# Mutating a minibinder against CheX

The target was the chemotaxis protein CheX from a Planctomycetaceae bacterium.

Target sequence: MTIDTSTMRQIISNVFDEMLGMPTAPLPDPCDDIVCERIVAAIRITGALDKQVVVEAPSQAAISIAETMFACSADELTEEEILDAVGEVVNMIGGNVKGMFEGDSKLSLPDVSEDNGPLNPPAGSEQAVTLVSGQPVLVWWQDLCAASV

Starting binder: MSEEELERRAREAQREAWREWKELYRERGERPPGFFAFKAWLGRRLREGPESEEDRRLLRRFEGMDPEEVREILSR

Predicted complex (target, then binder):
């Protein structure tokens, strides 16, 4: 079962624009521009779907997301709370993916970490880059079976 | 307490309660509901009061604050 890019872009827009009230704009293909300090949040959907979904948010986007989600300024947030906000983004994306497809599927807990290396999504993964408050946020996804190949 | 200070304290308490709420689910081997489900739950508990001892522990972070004012702040 495949999640095409237009479907994923609709899900990303629903999460940011509608659920968080953060405007978005799609970017065509600018992976090179996301080589910076970032928060990486991953979730697995298992069962009827067998997918991994990963959000890679530059640190400044992660801060803006946390400020919006918790309705406070960055000065009031801990680093853990900022990571947690990006984890909630991938949780909401995963929930929307699960809800769009029939069958029983389970979501993992989000796995969230910091990374400052070059972007390197796996070969064969599908990708969408979206401006969130002017910051390029990468979402990539792949089949868990394909990942083992 | 000024309105600004109340808002800051209420939002801090919300973040702390959210963290504990997730931990309670994890201790039970359950997947925690998302943040917006937590906000809805918190709004109900602030309006209706706690339903369990676990609820009372979470709501203690809001002691000294008027529940109606906290609900209004957190609904923004």
């Amino acid at each position: 079962m495949t999640i095409d890019t237009s479907t994923m872009r609709q899900i990303i827009s629903n999460v940011f624009d509608e659920m968080l009230g953060m405007p978005t704009a799609p970017l065509p293909d600018p992976c090179d521009d996301i080589v910076c300090e970032r928060i990486v949040a991953a979730i697995r959907i298992t069962g009827a779907l067998d997918k991994q979904v990963v959000v890679e948010a530059p640190s400044q986007a992660a801060i803006s997301i946390a400020e919006t989600m918790f309705a406070c300024s960055a000065d009031e947030l801990t680093e853990e709370e900022i990571l947690d906000a990006v984890g909630e983004v991938v949780n909401m994306i995963g929930g929307n993916v699960k809800g769009m497809f029939e069958g029983d599927s389970k979501l993992s807990l989000p796995d969230v970490s910091e990374d400052n290396g070059p972007l390197n999504p796996p070969a064969g993964s599908e990708q969408a880059v979206t401006l969130v408050s002017g910051q390029p946020v990468l979402v990539w996804w792949q089949d868990l079976c394909a990942a083992s190949v | 307490m000024s309105e600004e200070e109340l808002e800051r304290r209420a939002r801090e308490a919300q973040r702390e309660a959210w963290r504990e709420w997730k931990e309670l689910y994890r201790e039970r081997g359950e997947r925690p509901p998302g943040f917006f489900a937590f906000k809805a739950w918190l709004g109900r508990r602030l309006r209706e009061g706690p339903e369990s001892e676990e609820d009372r522990r979470l709501l203690r972070r809001f002691e000294g604050m008027d529940p109606e004012e906290v609900r209004e702040i957190l609904s923004r």

All structures and binding effects described here were computed, not measured.

## Trial 1: Arg31Met

The binder's Arg31, in a loop, hydrogen-bonded to CheX Asn91 and the backbone of CheX Leu107 and Ser108, and also rested against that leucine. The model indicated that Arg31Met greatly weakened the interface, so the starting design remained the parent.

No reliable binding pose emerged. Methionine is long and flexible but lacks arginine's hydrogen-bond donors, which this polar site probably needed.

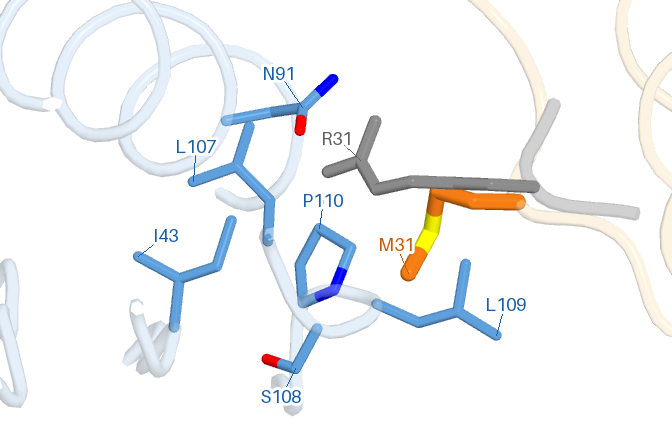
Arg31Met overlaid on the parent's pose near CheX Asn91, Leu107 and Ser108, with the old side chain gray, the new one orange and target residues blue. The close-ups each come from a single predicted structure, whose polar contacts are dashed; the text counts only contacts that most of the models share.

## Trial 2: Arg11Ile

Arg11, in the binder's first helix, lay against CheX Ala71 and hydrogen-bonded to its backbone. Relative to the parent, Arg11Ile lowered predicted affinity and was dropped.

Isoleucine still touched the alanine but could not supply the hydrogen bond, a plausible cause of the decline. Other contacts shifted too, with binder Arg31 losing its bond to the CheX Leu107 backbone.

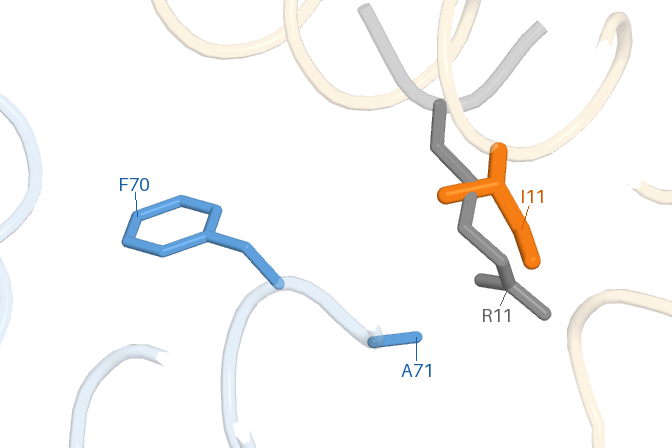
Arg11Ile beside CheX Phe70 and Ala71.

## Trial 3: Trp18Arg and Lys22Phe

In the first helix, Trp18 packed against CheX Phe70 and Glu88 and hydrogen-bonded to CheX Asp84, with which binder Lys22 formed a salt bridge. With Trp18Arg and Lys22Phe in place, the binder was predicted to fall far short of the parent.

The variant could not be placed with confidence. Losing either the aromatic packing or the charge pair could have been responsible.

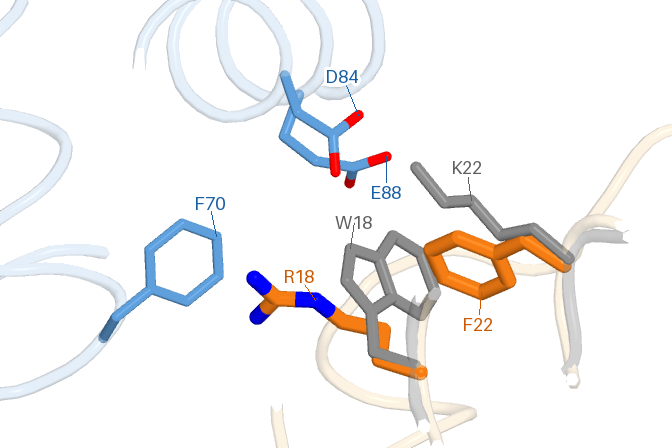
Trp18Arg and Lys22Phe overlaid on the parent's pose near CheX Phe70, Asp84 and Glu88.

## Trial 4: Arg15Ala and Pro32Leu

Arg15, in the first helix, lay against CheX Phe70, Leu77 and Glu81, formed a salt bridge with that glutamate and hydrogen-bonded to the CheX Glu76 backbone. The loop residue Pro32 grazed CheX Leu109. The Arg15Ala/Pro32Leu variant was expected to bind far less avidly than the parent.

Its pose was uncertain. Alanine has neither arginine's reach nor its charge, though replacing the rigid proline may also have disturbed the loop.

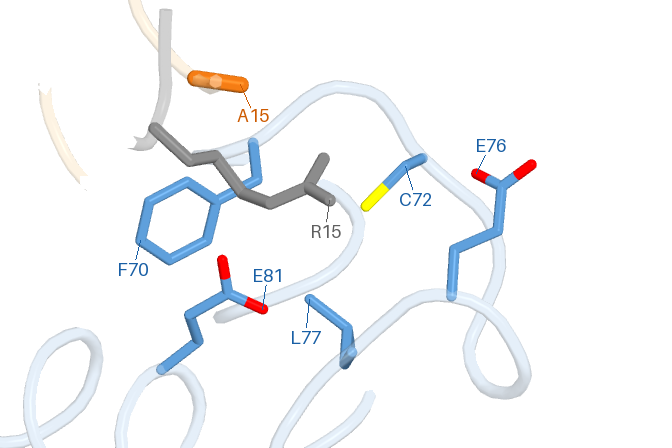
Arg15Ala near CheX Phe70, Glu76, Leu77 and Glu81.

## Trial 5: Trp21Phe and Arg26Glu

Both positions lay in the first helix, where Trp21 had no lasting target contact and Arg26 only brushed CheX Leu109. In the Trp21Phe/Arg26Glu variant, the binder's predicted hold was stronger, and it became the parent.

Phe21 stayed off the target, while Glu26 settled against CheX Leu109, presumably through its methylene groups. That packing may have helped, as might a smaller ring at position 21, but neither mutation was tested alone.

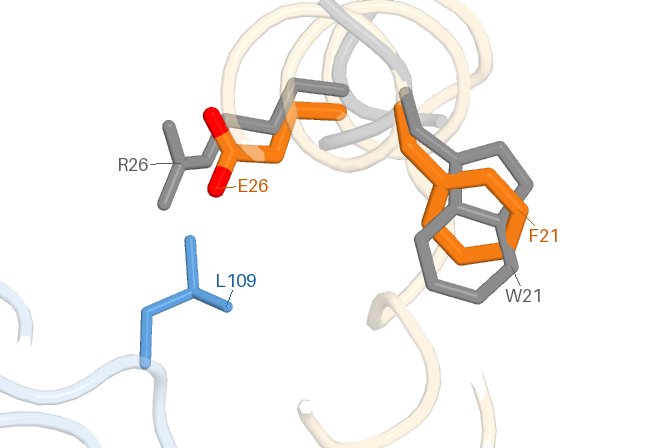
Arg26Glu and Trp21Phe, with CheX Leu109.

## Trial 6: Gln14Glu and Arg56Glu

Neither Gln14, in the first helix, nor Arg56, in the third, made steady contact with CheX. The modelled grip of the Gln14Glu/Arg56Glu variant neither tightened nor loosened appreciably, and the parent was retained.

Both glutamates also stayed clear of the target, which probably explained why the added negative charge was tolerated.

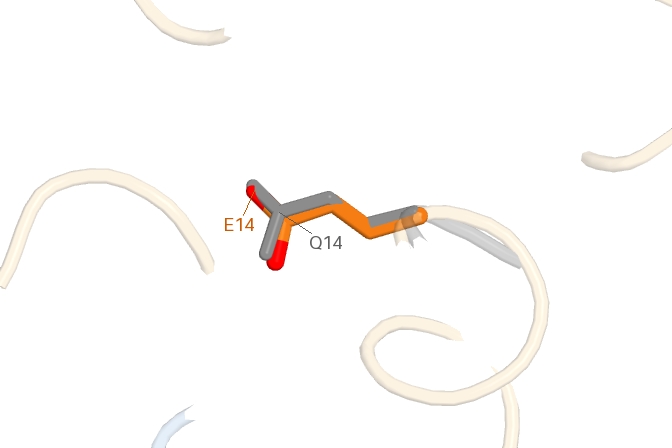
Gln14Glu, with no target residue close enough to be drawn.

## Trial 7: Arg15Asn and Phe36Tyr

Arg15 spanned the CheX patch around Phe70 and Glu81, while Phe36, in the binder's second helix, sat against CheX Leu20 and Met92. According to the model, Arg15Asn with Phe36Tyr severely weakened the interface.

No dependable pose was found. Asparagine is short and cannot form a salt bridge, and tyrosine may have brought a hydroxyl into a nonpolar patch. Either could have been costly.

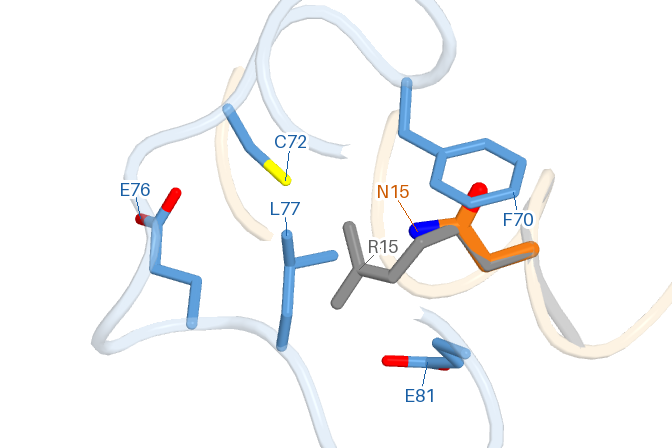
Arg15Asn overlaid on the parent's pose near CheX Phe70, Glu76, Leu77 and Glu81.

## Trial 8: Arg8Lys and Trp18Phe

In this parent's first helix, Arg8 rested on CheX Glu76 and Trp18 on CheX Phe70. With the parent as the baseline, Arg8Lys and Trp18Phe together sharply lowered computed affinity.

Lys8 kept its contact, but Phe18 touched CheX Glu88 instead of Phe70. Binder Arg19 gained salt bridges to CheX Glu80 and Asp84, without rescuing the design. The smaller ring's failure to reach CheX Phe70 was a possible cause, although the lysine could not be ruled out.

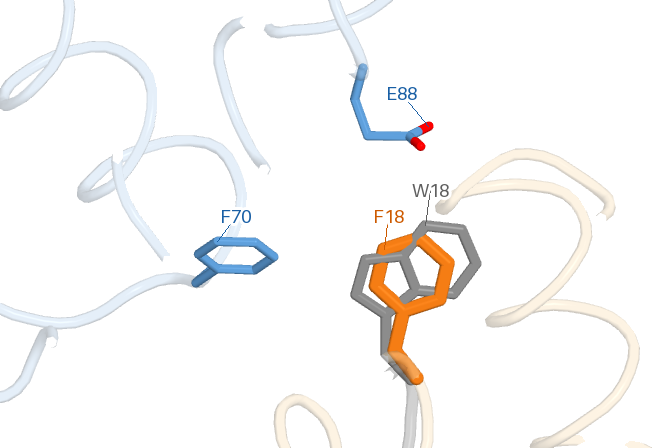
Trp18Phe beside CheX Phe70 and Glu88.

## Trial 9: Arg15Asn and Gly34Arg

Arg15 supplied packing and a salt bridge at CheX Glu81, whereas the loop residue Gly34 just skimmed CheX Glu88. Carrying Arg15Asn and Gly34Arg, the binder underperformed the parent by a wide predicted margin.

Again there was no trustworthy pose. Every variant lacking Arg15 had fared this way, which implicated that residue, although each carried another mutation. Here, a bulky arginine may also have crowded the space left by glycine.

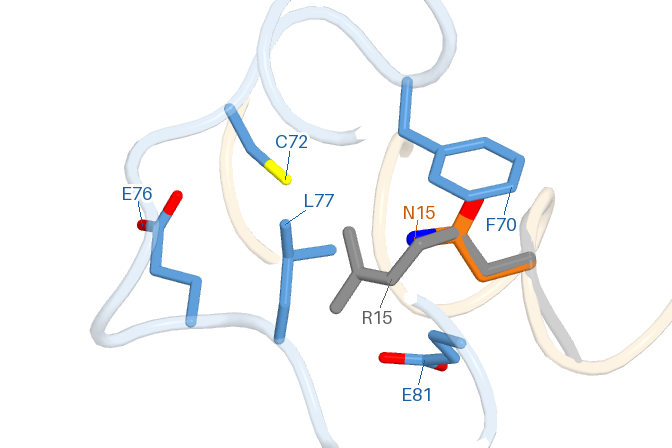
Arg15Asn overlaid on the parent's pose beside CheX Phe70, Leu77 and Glu81.

## Trial 10: Glu12Lys

Glu12, in the first helix, had no persistent contact with CheX. The Glu12Lys variant was predicted to bind more avidly than the parent and replaced it.

Lys12 made no steady contact either, but binder Trp18 regained its packing on CheX Glu88, and binder Arg19 formed salt bridges with CheX Glu80 and Asp84. The charge reversal plausibly made the helix a better match for this acidic surface. The bridges alone were an incomplete explanation, since they had also appeared in trial 8.

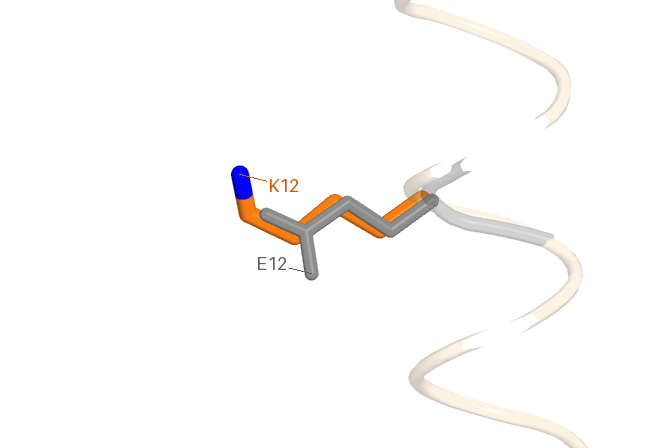
Glu12Lys, with no target residue near enough to be shown.

## Trial 11: Glu7Lys and Phe35Glu

Glu7, in the first helix, lightly touched CheX Ala71. Phe35, in the second, nestled against CheX Met69, Phe70 and Glu88, and its backbone hydrogen-bonded to that glutamate. With Glu7Lys and Phe35Glu, the binder's computed hold was much weaker.

The model gave no convincing pose. Phe35Glu was the likelier cause, since it removed a well-packed ring and would put a negative charge near CheX Glu88, but it was not tested separately.

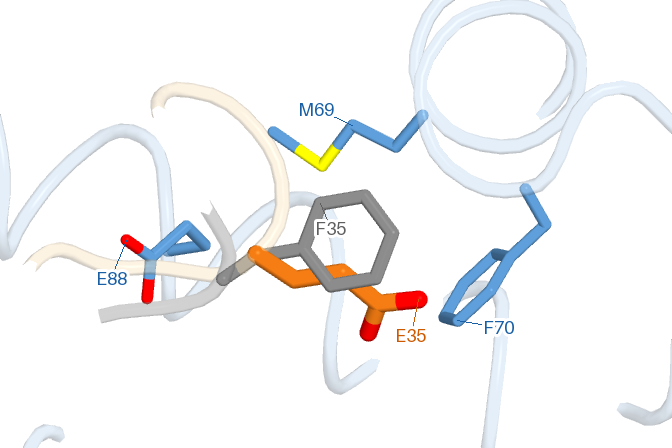
Phe35Glu near CheX Met69, Phe70 and Glu88.

## Trial 12: Arg11Lys and Arg31Ser

Arg11 bonded to the backbone of CheX Ala71, and Arg31 to CheX Asn91 and the backbone of CheX Leu107 and Ser108. The predicted grip of the Arg11Lys/Arg31Ser variant loosened.

Lys11 preserved its predecessor's contacts, whereas Ser31 kept only the hydrogen bond to CheX Leu107. This suggested that the loss arose at position 31, where a small hydroxyl could not span the whole site.

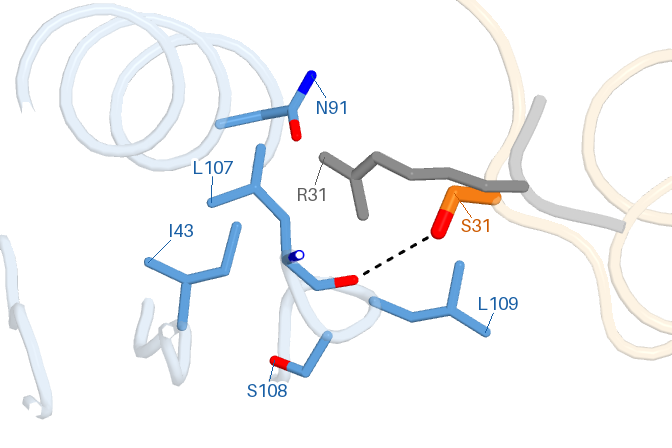
Arg31Ser near CheX Asn91, Leu107 and Ser108.

## Trial 13: Arg11Val and Gly34Lys

Arg11 packed and hydrogen-bonded at CheX Ala71, while Gly34 lay at the fringe of CheX Glu88 and Asn91. The model indicated that Arg11Val with Gly34Lys left the interface far weaker.

The binder's placement was unresolved. Valine, like isoleucine, has no side-chain hydrogen-bond donor. The larger decline than with Arg11Ile alone hinted that replacing the glycine added a cost.

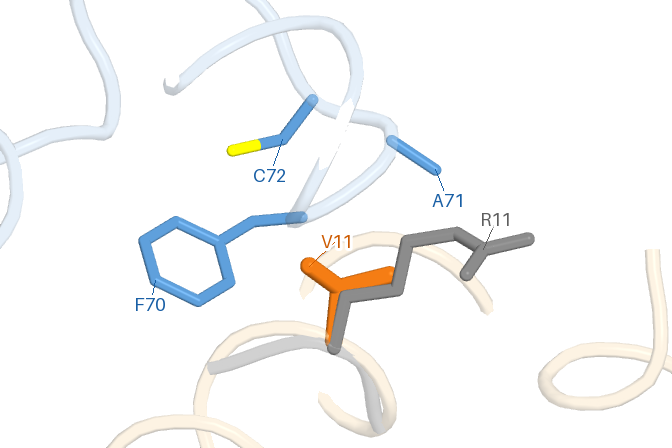
Arg11Val overlaid on the parent's pose near CheX Phe70, Ala71 and Cys72.

## Trial 14: Lys22Val and Phe36His

Lys22 paired with CheX Asp84, and Phe36 covered CheX Leu20 and Met92. Against the parent, Lys22Val with Phe36His greatly reduced predicted affinity.

No clear pose was obtained. Valine cannot form the salt bridge, and histidine is a more polar partner for leucine and methionine. Their separate effects remained unknown.

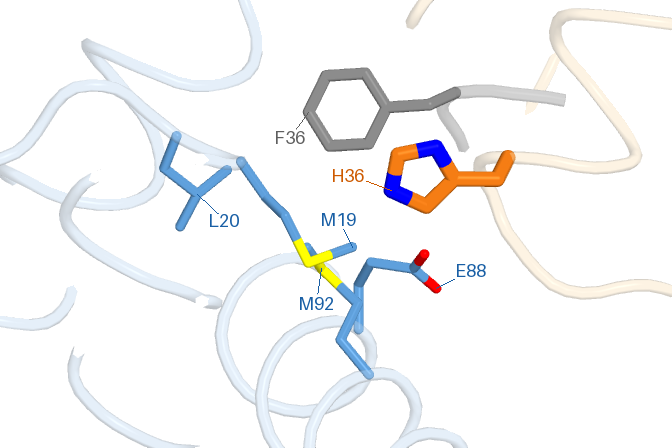
Phe36His near CheX Met19, Leu20 and Met92.

## Trial 15: Arg31Val

Arg31 still linked the binder's loop to CheX Asn91, Leu107 and Ser108. With Arg31Val in place, the binder was predicted to underperform the parent.

Val31 made no hydrogen bonds and only grazed CheX Leu107, again suggesting a need for a long polar side chain. The contacts did not explain why the decline was milder than with methionine, which was tested in an earlier parent.

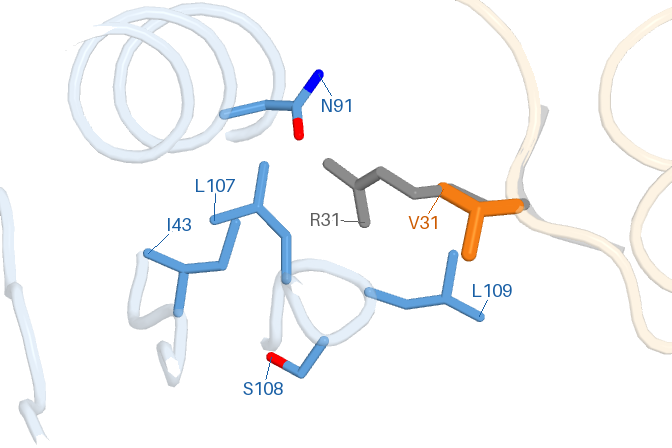
Arg31Val near CheX Asn91, Leu107 and Ser108.

## Trial 16: Lys12Glu and Phe35Tyr

Lys12 had no steady target contact, while Phe35 packed against CheX Met69, Phe70 and Glu88. The Lys12Glu/Phe35Tyr variant was expected to bind less avidly than the parent.

Tyr35 kept the existing contacts and added a hydrogen bond to the CheX Met69 backbone. Binder Trp18 bonded to CheX Asp84 and binder Phe36 reached CheX Met19, but binder Arg19 traded its bridges to CheX Glu80 and Asp84 for one to Glu81. Undoing the favorable mutation of trial 10 could account for the decline, leaving tyrosine's own effect uncertain.

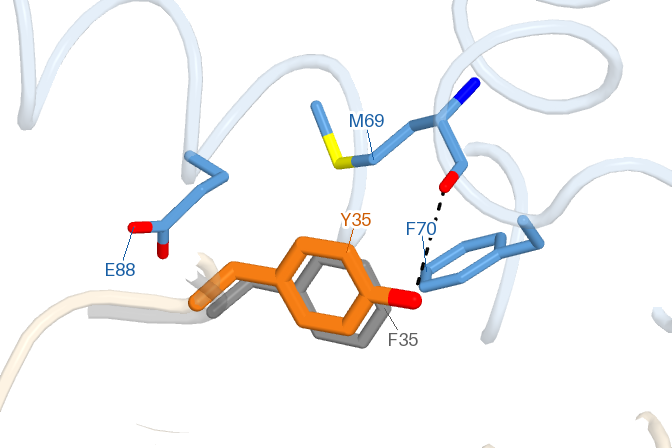
Phe35Tyr beside CheX Met69, Phe70 and Glu88.

## Trial 17: Glu7Trp and Arg31Leu

Glu7 brushed CheX Ala71, and Arg31 hydrogen-bonded to CheX Asn91, Leu107 and Ser108. In the Glu7Trp/Arg31Leu variant, the binder's modelled hold was far weaker.

Trp7 packed against CheX Ala71 and Leu31 against CheX Leu109. These nonpolar contacts apparently did not compensate for arginine's hydrogen bonds, though the tryptophan may have carried its own penalty.

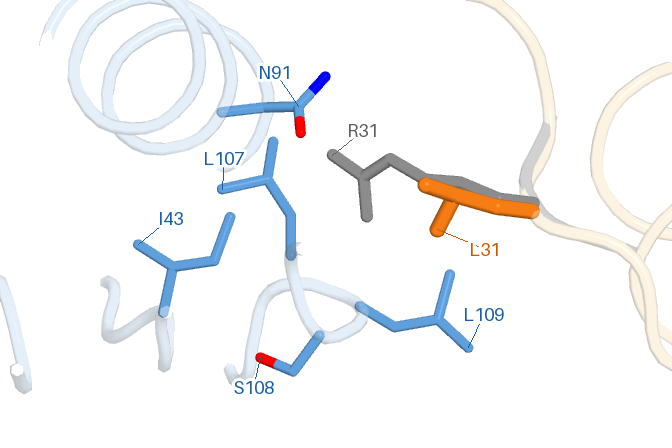
Arg31Leu near CheX Asn91, Leu107 and Leu109.

## The final design

The best design came from trial 10 and carried Glu12Lys, Trp21Phe and Arg26Glu. It was predicted to bind far better than the starting binder, with a confidently modelled interface.

Final binder: MSEEELERRARKAQREAWREFKELYEERGERPPGFFAFKAWLGRRLREGPESEEDRRLLRRFEGMDPEEVREILSR

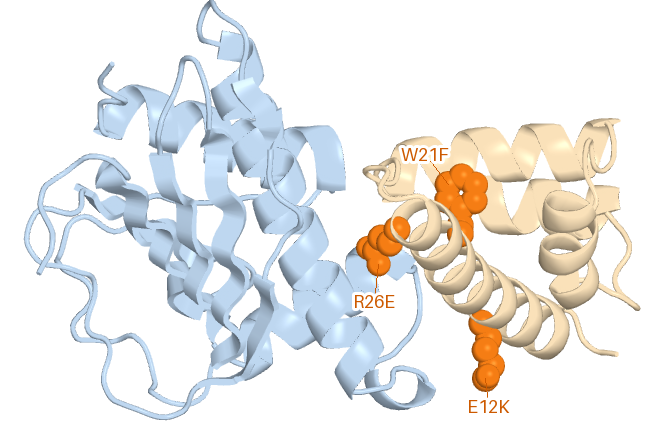
The final complex, with CheX pale blue, the binder pale orange and the side chains that differ from the start as orange spheres.

## What CheX wants from a binder

The predictions favored a positively charged first helix against the target's acidic surface. Binder Arg8 paired with CheX Glu76, Arg15 with Glu81, Arg19 with Glu80 and Asp84, and Lys22 with Asp84. Lysine was preferred to glutamate at binder position 12, even without direct contact.

Exposed target backbone appeared to call for long hydrogen-bond donors. Arginine at binder position 31 surpassed every replacement, while at position 11 lysine preserved arginine's contacts and isoleucine did not.

Binder aromatics covered the nonpolar patches, with Trp18 and Phe35 at CheX Phe70, and Phe36 at CheX Leu20 and Met92. Binder Glu26 and Pro32 added packing at CheX Leu109.

The predictions argued against short or nonpolar replacements at binder positions 11 and 31. On the weaker evidence of paired mutations, they also disfavored losing Arg15, Trp18 or Lys22, enlarging Gly34, placing an acid at position 35, or making position 36 more polar. The gains came from peripheral positions, with the main contact residues left in place.